# Designing an antibody against a clostridial ribose 5-phosphate isomerase

How does an antibody grip a surface where acidic side chains crowd around nonpolar and aromatic ones? Covering the greasy parts risks stripping water from the charges next door, which then need new partners. That is the problem at this mostly helical site on ribose 5-phosphate isomerase from Clostridium. All structures and binding effects here are computed, not measured in a laboratory.

Target sequence: MFIKNDYEKIIEAICAIKGIREEELVKILEDKNCRYLMFFLMKKYNCLDVNRLNEDFYIKNKRIVTYGIKKAEEKLLINRDFRAMYFKTQKIIEQMK

Starting antibody Fv: VH: EVQLQQSGAELVRAGSSVKMSCKASGYTFTDYPINWVKQRPGQGLEWIGYIFPENGETKYNEKFKGKTTLTVDKSSSTAYMQLRSLTSEDSAVYFCARGGRPLLPYRFRYWGQGTTLTVSS VL: DIQMTQTTSSLSASLGDRVTISCRASQDISKLLNWYQQKPDGTVKLLIYYTYILQSGVPSRFSGSGSGTDYSLTISNLEQEDIATYFCQQYYSYPWTFGGGTKLEIK

This is the structural model for those sequences.
Amino acid sequence: MFIKNDYEKIIEAICAIKGIREEELVKILEDKNCRYLMFFLMKKYNCLDVNRLNEDFYIKNKRIVTYGIKKAEEKLLINRDFRAMYFKTQKIIEQMK
Amino acid sequence: EVQLQQSGAELVRAGSSVKMSCKASGYTFTDYPINWVKQRPGQGLEWIGYIFPENGETKYNEKFKGKTTLTVDKSSSTAYMQLRSLTSEDSAVYFCARGGRPLLPYRFRYWGQGTTLTVSS
Amino acid sequence: DIQMTQTTSSLSASLGDRVTISCRASQDISKLLNWYQQKPDGTVKLLIYYTYILQSGVPSRFSGSGSGTDYSLTISNLEQEDIATYFCQQYYSYPWTFGGGTKLEIK
């Protein structure tokens, strides 16, 4: 039985919310809010791995990650829809544990 | 540096079995799946299957079930492929290739050099 | 099984040319397609995944495009080191399947 770590659980949870097949996970990058949420949750769950993000998503510039985390933090304060997505995603992640 | 070093060429008789190896280095062996791919002369590539070294779980192309057994030895960071009941159709170059972590087993980023198998009658 | 067809088995071009290699799937594969390069000595490497994303270390003269059933690999400004056979691979469904390959030669 595979044991998935938090990095993988975060990606799967976002895919589930957006109706994305796991094989299509690169589509997360096509939606800014999904991208911001992914980076933020990876920081929150202490599984942010720039090398793995480069391998899995071809994210070369770590400033993209840092910027995305800042944008997620701002949106959590001011954007109702973003907060709803965050809590829904977090609930799914915790149910995978 | 990630490397997959495959065993040397094999010349075997039809009806016998062969076991070839793929030794991994430069990364944590148990974190990534090993895929196996067949290439016959003048033909394309065929995916045989993969194995996850952490727990030995396998996924096979149905075409190769019954022909092929994939195994690993975690202590030597080596993956193995056994082919049984060999025929001339099994003559090919066989590659091992490392996939991505569990969400990305289909991305064959690193390849071994290939093992040539010749089956004689 | 999903059949991947590369109708051009061999292609000749001159240094500096732009070359396009085609790959057709027997059904919609939703961009779930990789490109691989096999050098004449037999060594293989991943060039592109998810139709258009360059693998780390791959020169920017390589690009990919496509959707649905029709996909292509483009090499701009062809160089001597690009002599190779190019394979597409779908990962939409099991078993994962490859095209028959397109051998690229320099005139």

Residues are numbered sequentially along each chain, not by an antibody scheme. Each variant is compared with the reference, the best design so far.

1. What do heavy N55Q and light L54W do to the starting design? The predicted effect is positive, and both are kept. Heavy Gln55 gives up asparagine's hydrogen bond to the backbone of target Met1. Light Trp54, however, lies against target Tyr58, which leucine only grazed. The broader ring may outweigh the lost bond, though the pairing leaves credit uncertain.

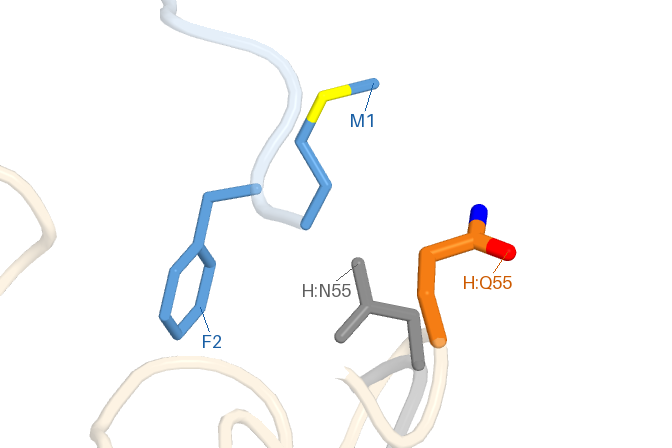
Heavy N55Q beside target Met1 and Phe2, with the old side chain gray, the new one orange and target residues blue. Throughout, dashed lines are the polar contacts of just the one model drawn; only those that persist from model to model count as bonds in the text.

2. How do heavy R101F and L104Q fare? They are predicted to stabilize the complex and join the reference. Heavy Arg101 paired with target Glu8 but sat near the like charge of target Arg52. Phenylalanine nestles among target Tyr7, Glu8, Ile11, Leu25, Asp56 and Phe57, suggesting that this partly nonpolar patch suits a neutral ring. Heavy Gln104 keeps leucine's contact with target Leu25 but leaves Asp56, which gains a hydrogen bond from heavy Tyr32.

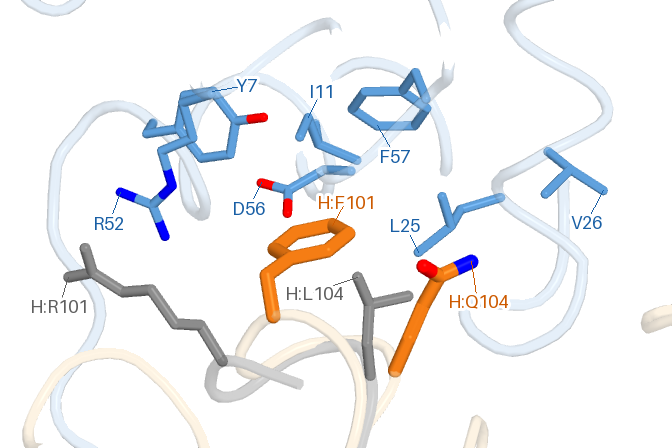
Heavy R101F and L104Q with target Tyr7, Ile11, Leu25, Arg52, Asp56 and Phe57.

3. What about heavy R109I with light Y91R? This variant scores far below the reference. Heavy Arg109 formed a salt bridge and a backbone hydrogen bond with target Glu55, both impossible for an isoleucine side chain. Light Tyr91 rested on target Glu23. The variant's placement is too uncertain to show what either replacement does.

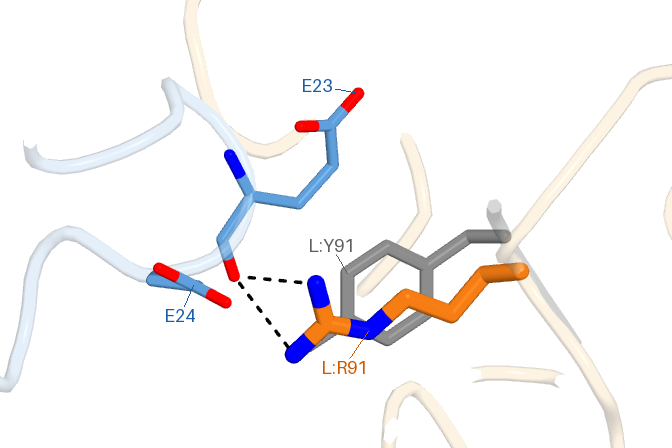
Light Y91R near target Glu23 and Glu24.

4. How does the complex respond to light Y50H and S56N? The pair is expected to reduce affinity sharply. Light His50 still touches target Glu24 and Val26, but loses tyrosine's hydrogen bond to Glu24 and its contact with Lys27. Light Asn56 adds a hydrogen bond to target Tyr58, apparently too little to offset the shorter ring's reach.

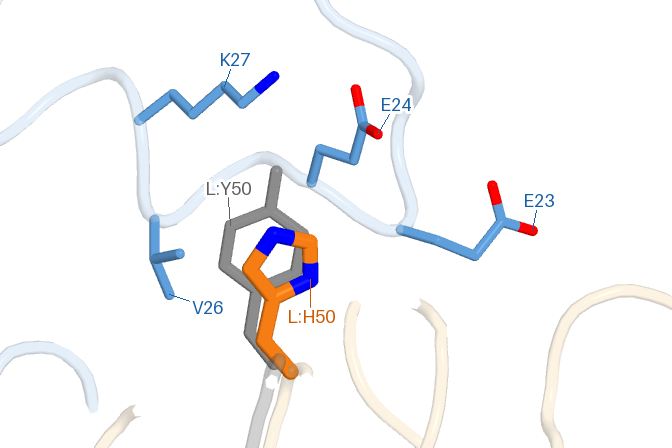
Light Y50H with target Glu23, Glu24, Val26 and Lys27.

5. What follows from heavy L103F and light S56V? The result is a large predicted loss. Heavy Leu103 fitted among target Glu8, Ile11, Glu22 and Leu25, while light Ser56 touched target Tyr58. A rigid ring might crowd leucine's niche, but no reliable binding geometry emerges to confirm this.

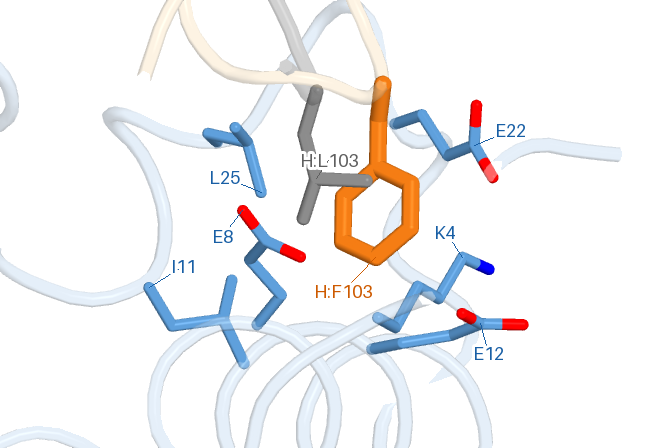
Heavy L103F among target Glu8, Ile11, Glu22 and Leu25.

6. Where do heavy Y32F and Y106N lead? They are predicted to destabilize the complex severely. Heavy Tyr32 hydrogen-bonded to target Asp56, and heavy Tyr106 lay against target Glu23 while bonding to its backbone. Neither replacement keeps a lasting contact, plausibly because phenylalanine lacks the hydroxyl and asparagine lacks the reach.

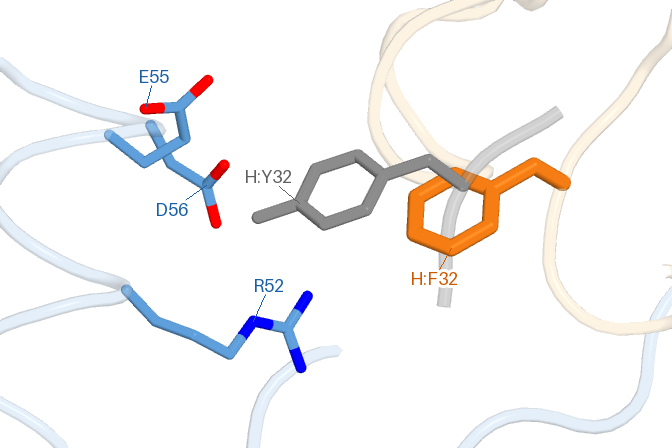
Heavy Y32F near target Arg52, Glu55 and Asp56.

7. What is the effect of heavy L103N and light Y91S? The predicted effect is strongly negative. Small polar groups replace the leucine against target Ile11 and Leu25 and the ring against target Glu23. Lost packing is a reasonable guess, although the new contacts cannot be determined.

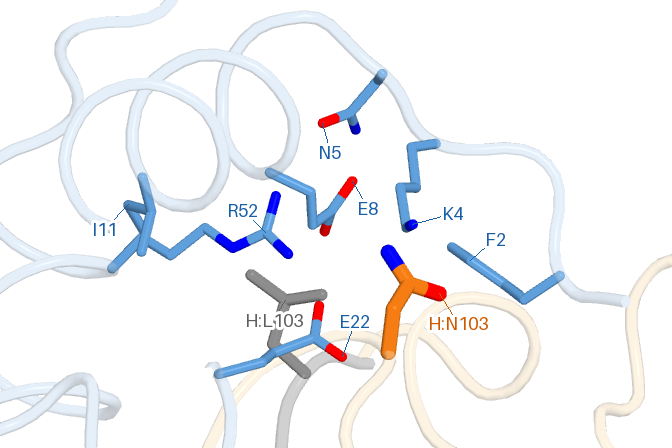
Heavy L103N, laid onto the earlier design's pose, near target Glu8, Ile11 and Glu22.

8. What happens with two arginines, heavy Y32R and L103R? Affinity is expected to fall steeply. Heavy Arg32 trades the hydrogen bond to target Asp56 for a salt bridge with Glu55, but approaches the positive target Arg52. Heavy Arg103 touches only target Glu22, abandoning Glu8, Ile11 and Leu25. Repulsion and lost nonpolar contact may outweigh the new charge pair.

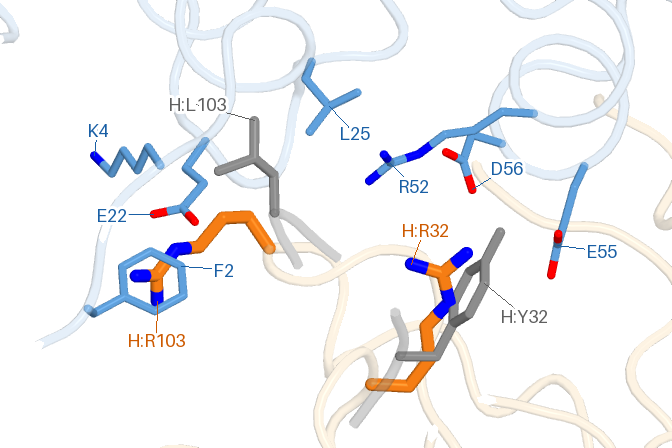
Heavy L103R and Y32R with target Glu22, Leu25, Arg52, Glu55 and Asp56.

9. How do heavy F52W and L103F perform together? They score well below the reference, with no dependable docking arrangement. Both enlarge side chains that touched the target: heavy Phe52 at target Phe2, and heavy Leu103 beside target Ile11. Every replacement of Leu103 so far accompanies a large predicted loss, which suggests leucine fits best, although none is tested alone.

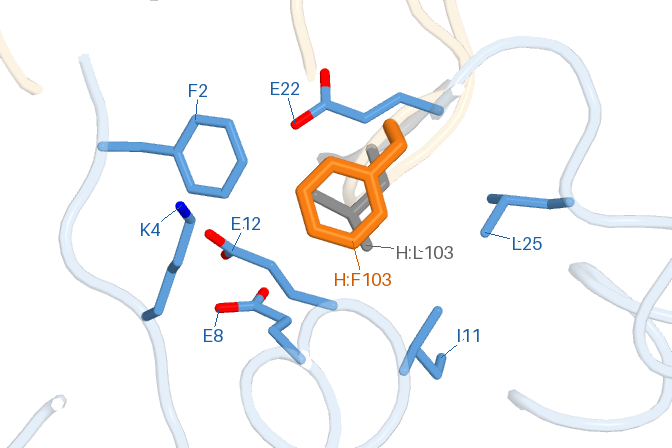
Heavy L103F with target Phe2, Glu8, Ile11, Glu22 and Leu25.

10. What does heavy Q104A do on its own? It is expected to enhance affinity and is carried forward. Alanine gives up glutamine's contact with target Leu25. Elsewhere, heavy Tyr106 gains a hydrogen bond to the backbone of target Glu22, and light Leu32 and Ile53 regain target Glu24 and Tyr58, respectively. Heavy Tyr32 and Arg98 lose their bonds to target Asp56 and Glu55. A small side chain perhaps lets the loop settle differently, but these mixed changes do not fully explain the gain.

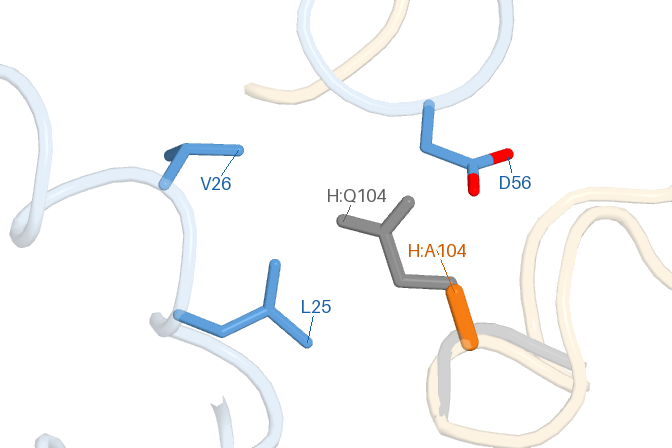
Heavy Q104A near target Leu25, Val26 and Asp56.

11. What comes of heavy E57F with light W54L? A large loss is predicted. Heavy Phe57 meets target Phe2 but forfeits glutamate's contact and backbone hydrogen bond with target Met1. Light position 54, back to leucine, no longer holds target Tyr58. This fits the earlier hint that tryptophan helps there, though either mutation could be responsible.

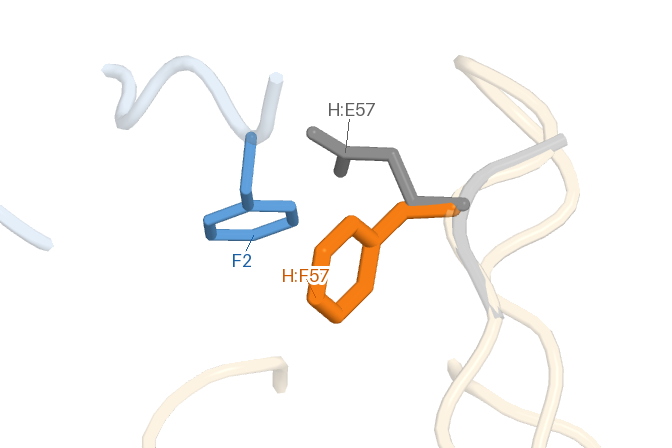
Heavy E57F beside target Phe2, with the old binder laid onto the new pose.

12. How about heavy Y110K and light L32F? They are predicted to destabilize the complex greatly. Heavy Tyr110 only brushed target Glu55, while light Leu32 sat against target Glu23 and Glu24. Phenylalanine may be too bulky there, but without a trustworthy model the cause stays open.

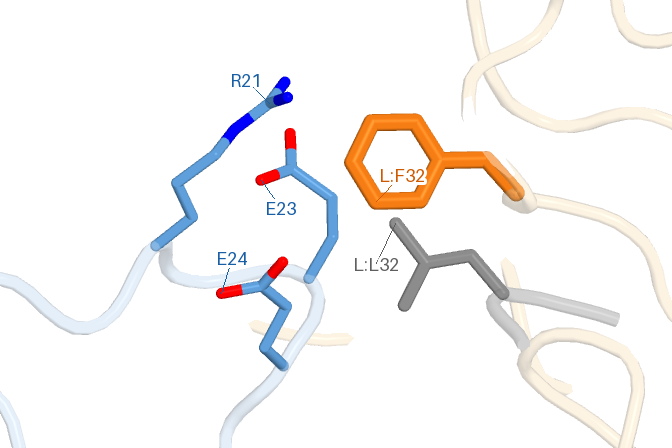
Light L32F near target Arg21, Glu23 and Glu24.

13. What do light I53L and Y91Q bring? The variant scores far below the reference and cannot be placed with confidence. Light Ile53 touched target Val26 and Tyr58, and leucine branches differently despite its equal size. Glutamine, like arginine and serine before it, removes the light Tyr91 ring from target Glu23, so that ring may matter.

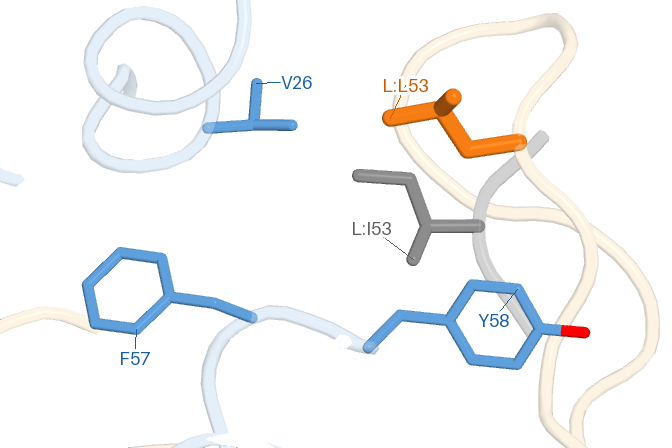
Light I53L near target Val26, Phe57 and Tyr58.

14. Where do heavy F101V and P102R leave the design? The predicted effect is sharply negative. Valine is probably too short to span target Tyr7, Ile11, Leu25 and Asp56 as heavy Phe101 did. Arginine removes a proline that touched target Phe2 and Glu8 and may have stiffened the loop. The new arrangement is unresolved, so both ideas remain tentative.

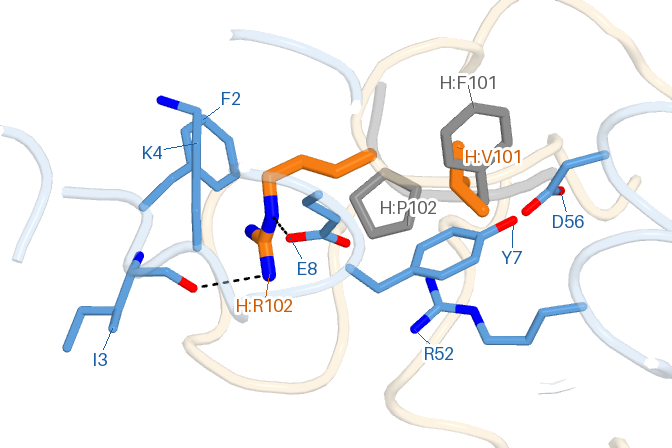
Heavy F101V and P102R with target Phe2, Tyr7, Glu8, Arg52 and Asp56.

15. What results from heavy F52Y and light Y92E? They bring a predicted gain and enter the reference. Heavy Tyr52 loses phenylalanine's contacts with target Met1 and Phe2. Light Glu92 forms a salt bridge with target Arg21, where tyrosine made a backbone hydrogen bond. Charge pairing is the likelier benefit, though it is not isolated.

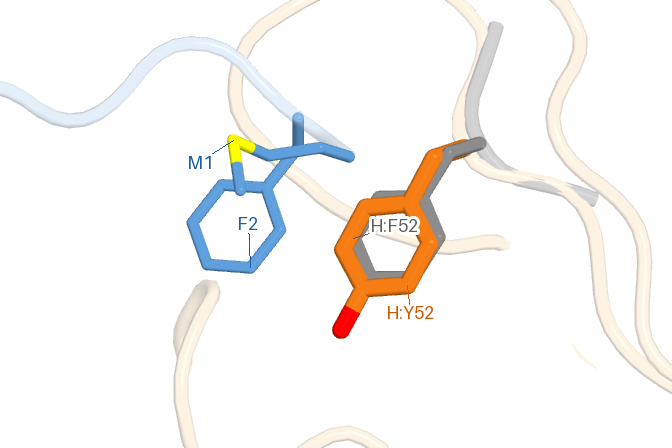
Heavy F52Y near target Met1 and Phe2.

16. How do heavy Y106F and light S30V compare? They are expected to reduce affinity and are not kept. Heavy Phe106 stays against target Glu23 but loses the hydrogen bonds to the backbone of Glu22 and Glu23. Light Val30 merely skims target Arg21 and Glu24. The missing hydroxyl is the more plausible cause, consistent with the earlier asparagine variant.

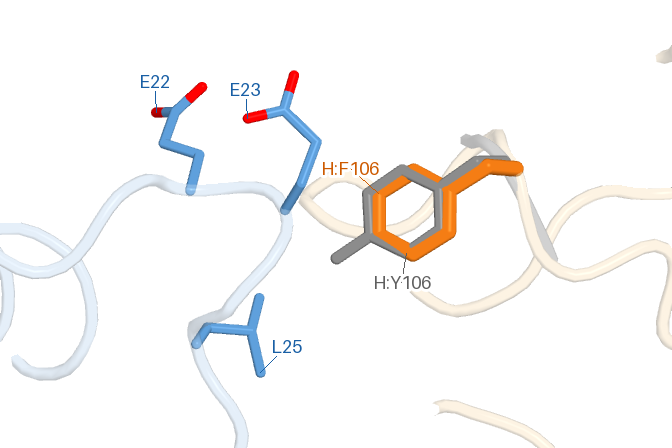
Heavy Y106F with target Glu22, Glu23 and Leu25.

The best design is variant 15, which scores far above the start and has a confidently predicted interface. It carries heavy F52Y, N55Q, R101F and L104A, plus light L54W and Y92E.

Final sequence: VH: EVQLQQSGAELVRAGSSVKMSCKASGYTFTDYPINWVKQRPGQGLEWIGYIYPEQGETKYNEKFKGKTTLTVDKSSSTAYMQLRSLTSEDSAVYFCARGGFPLAPYRFRYWGQGTTLTVSS VL: DIQMTQTTSSLSASLGDRVTISCRASQDISKLLNWYQQKPDGTVKLLIYYTYIWQSGVPSRFSGSGSGTDYSLTISNLEQEDIATYFCQQYESYPWTFGGGTKLEIK

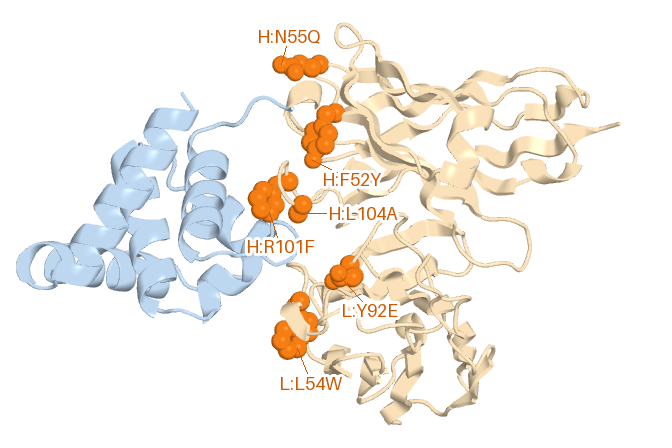
The whole final complex, with the target pale blue, the binder pale orange and side chains that differ from the start as orange spheres.

What does this target want? The predictions favor a nonpolar center on the third heavy-chain binding loop: phenylalanine at 101 against target Tyr7, Ile11 and Leu25, proline at 102, leucine at 103 and a small alanine at 104. Light Tyr50, Ile53 and Trp54 cover target Val26 and Tyr58, while light Leu32 and Tyr91 rest on target Glu23.

Around these, they favor well-placed polar partners: heavy Tyr106 for the backbone of target Glu22 and Glu23, heavy Glu57 for that of target Met1, heavy Arg109 for target Glu55 and light Glu92 for target Arg21.

They argue against positive charge near target Arg52, bulky or polar replacements for heavy Leu103, and removing the light Tyr91 ring or the heavy Tyr106 hydroxyl. Only alanine at heavy 104 is tested alone, so the other preferences are inferences from paired mutations and modelled contacts.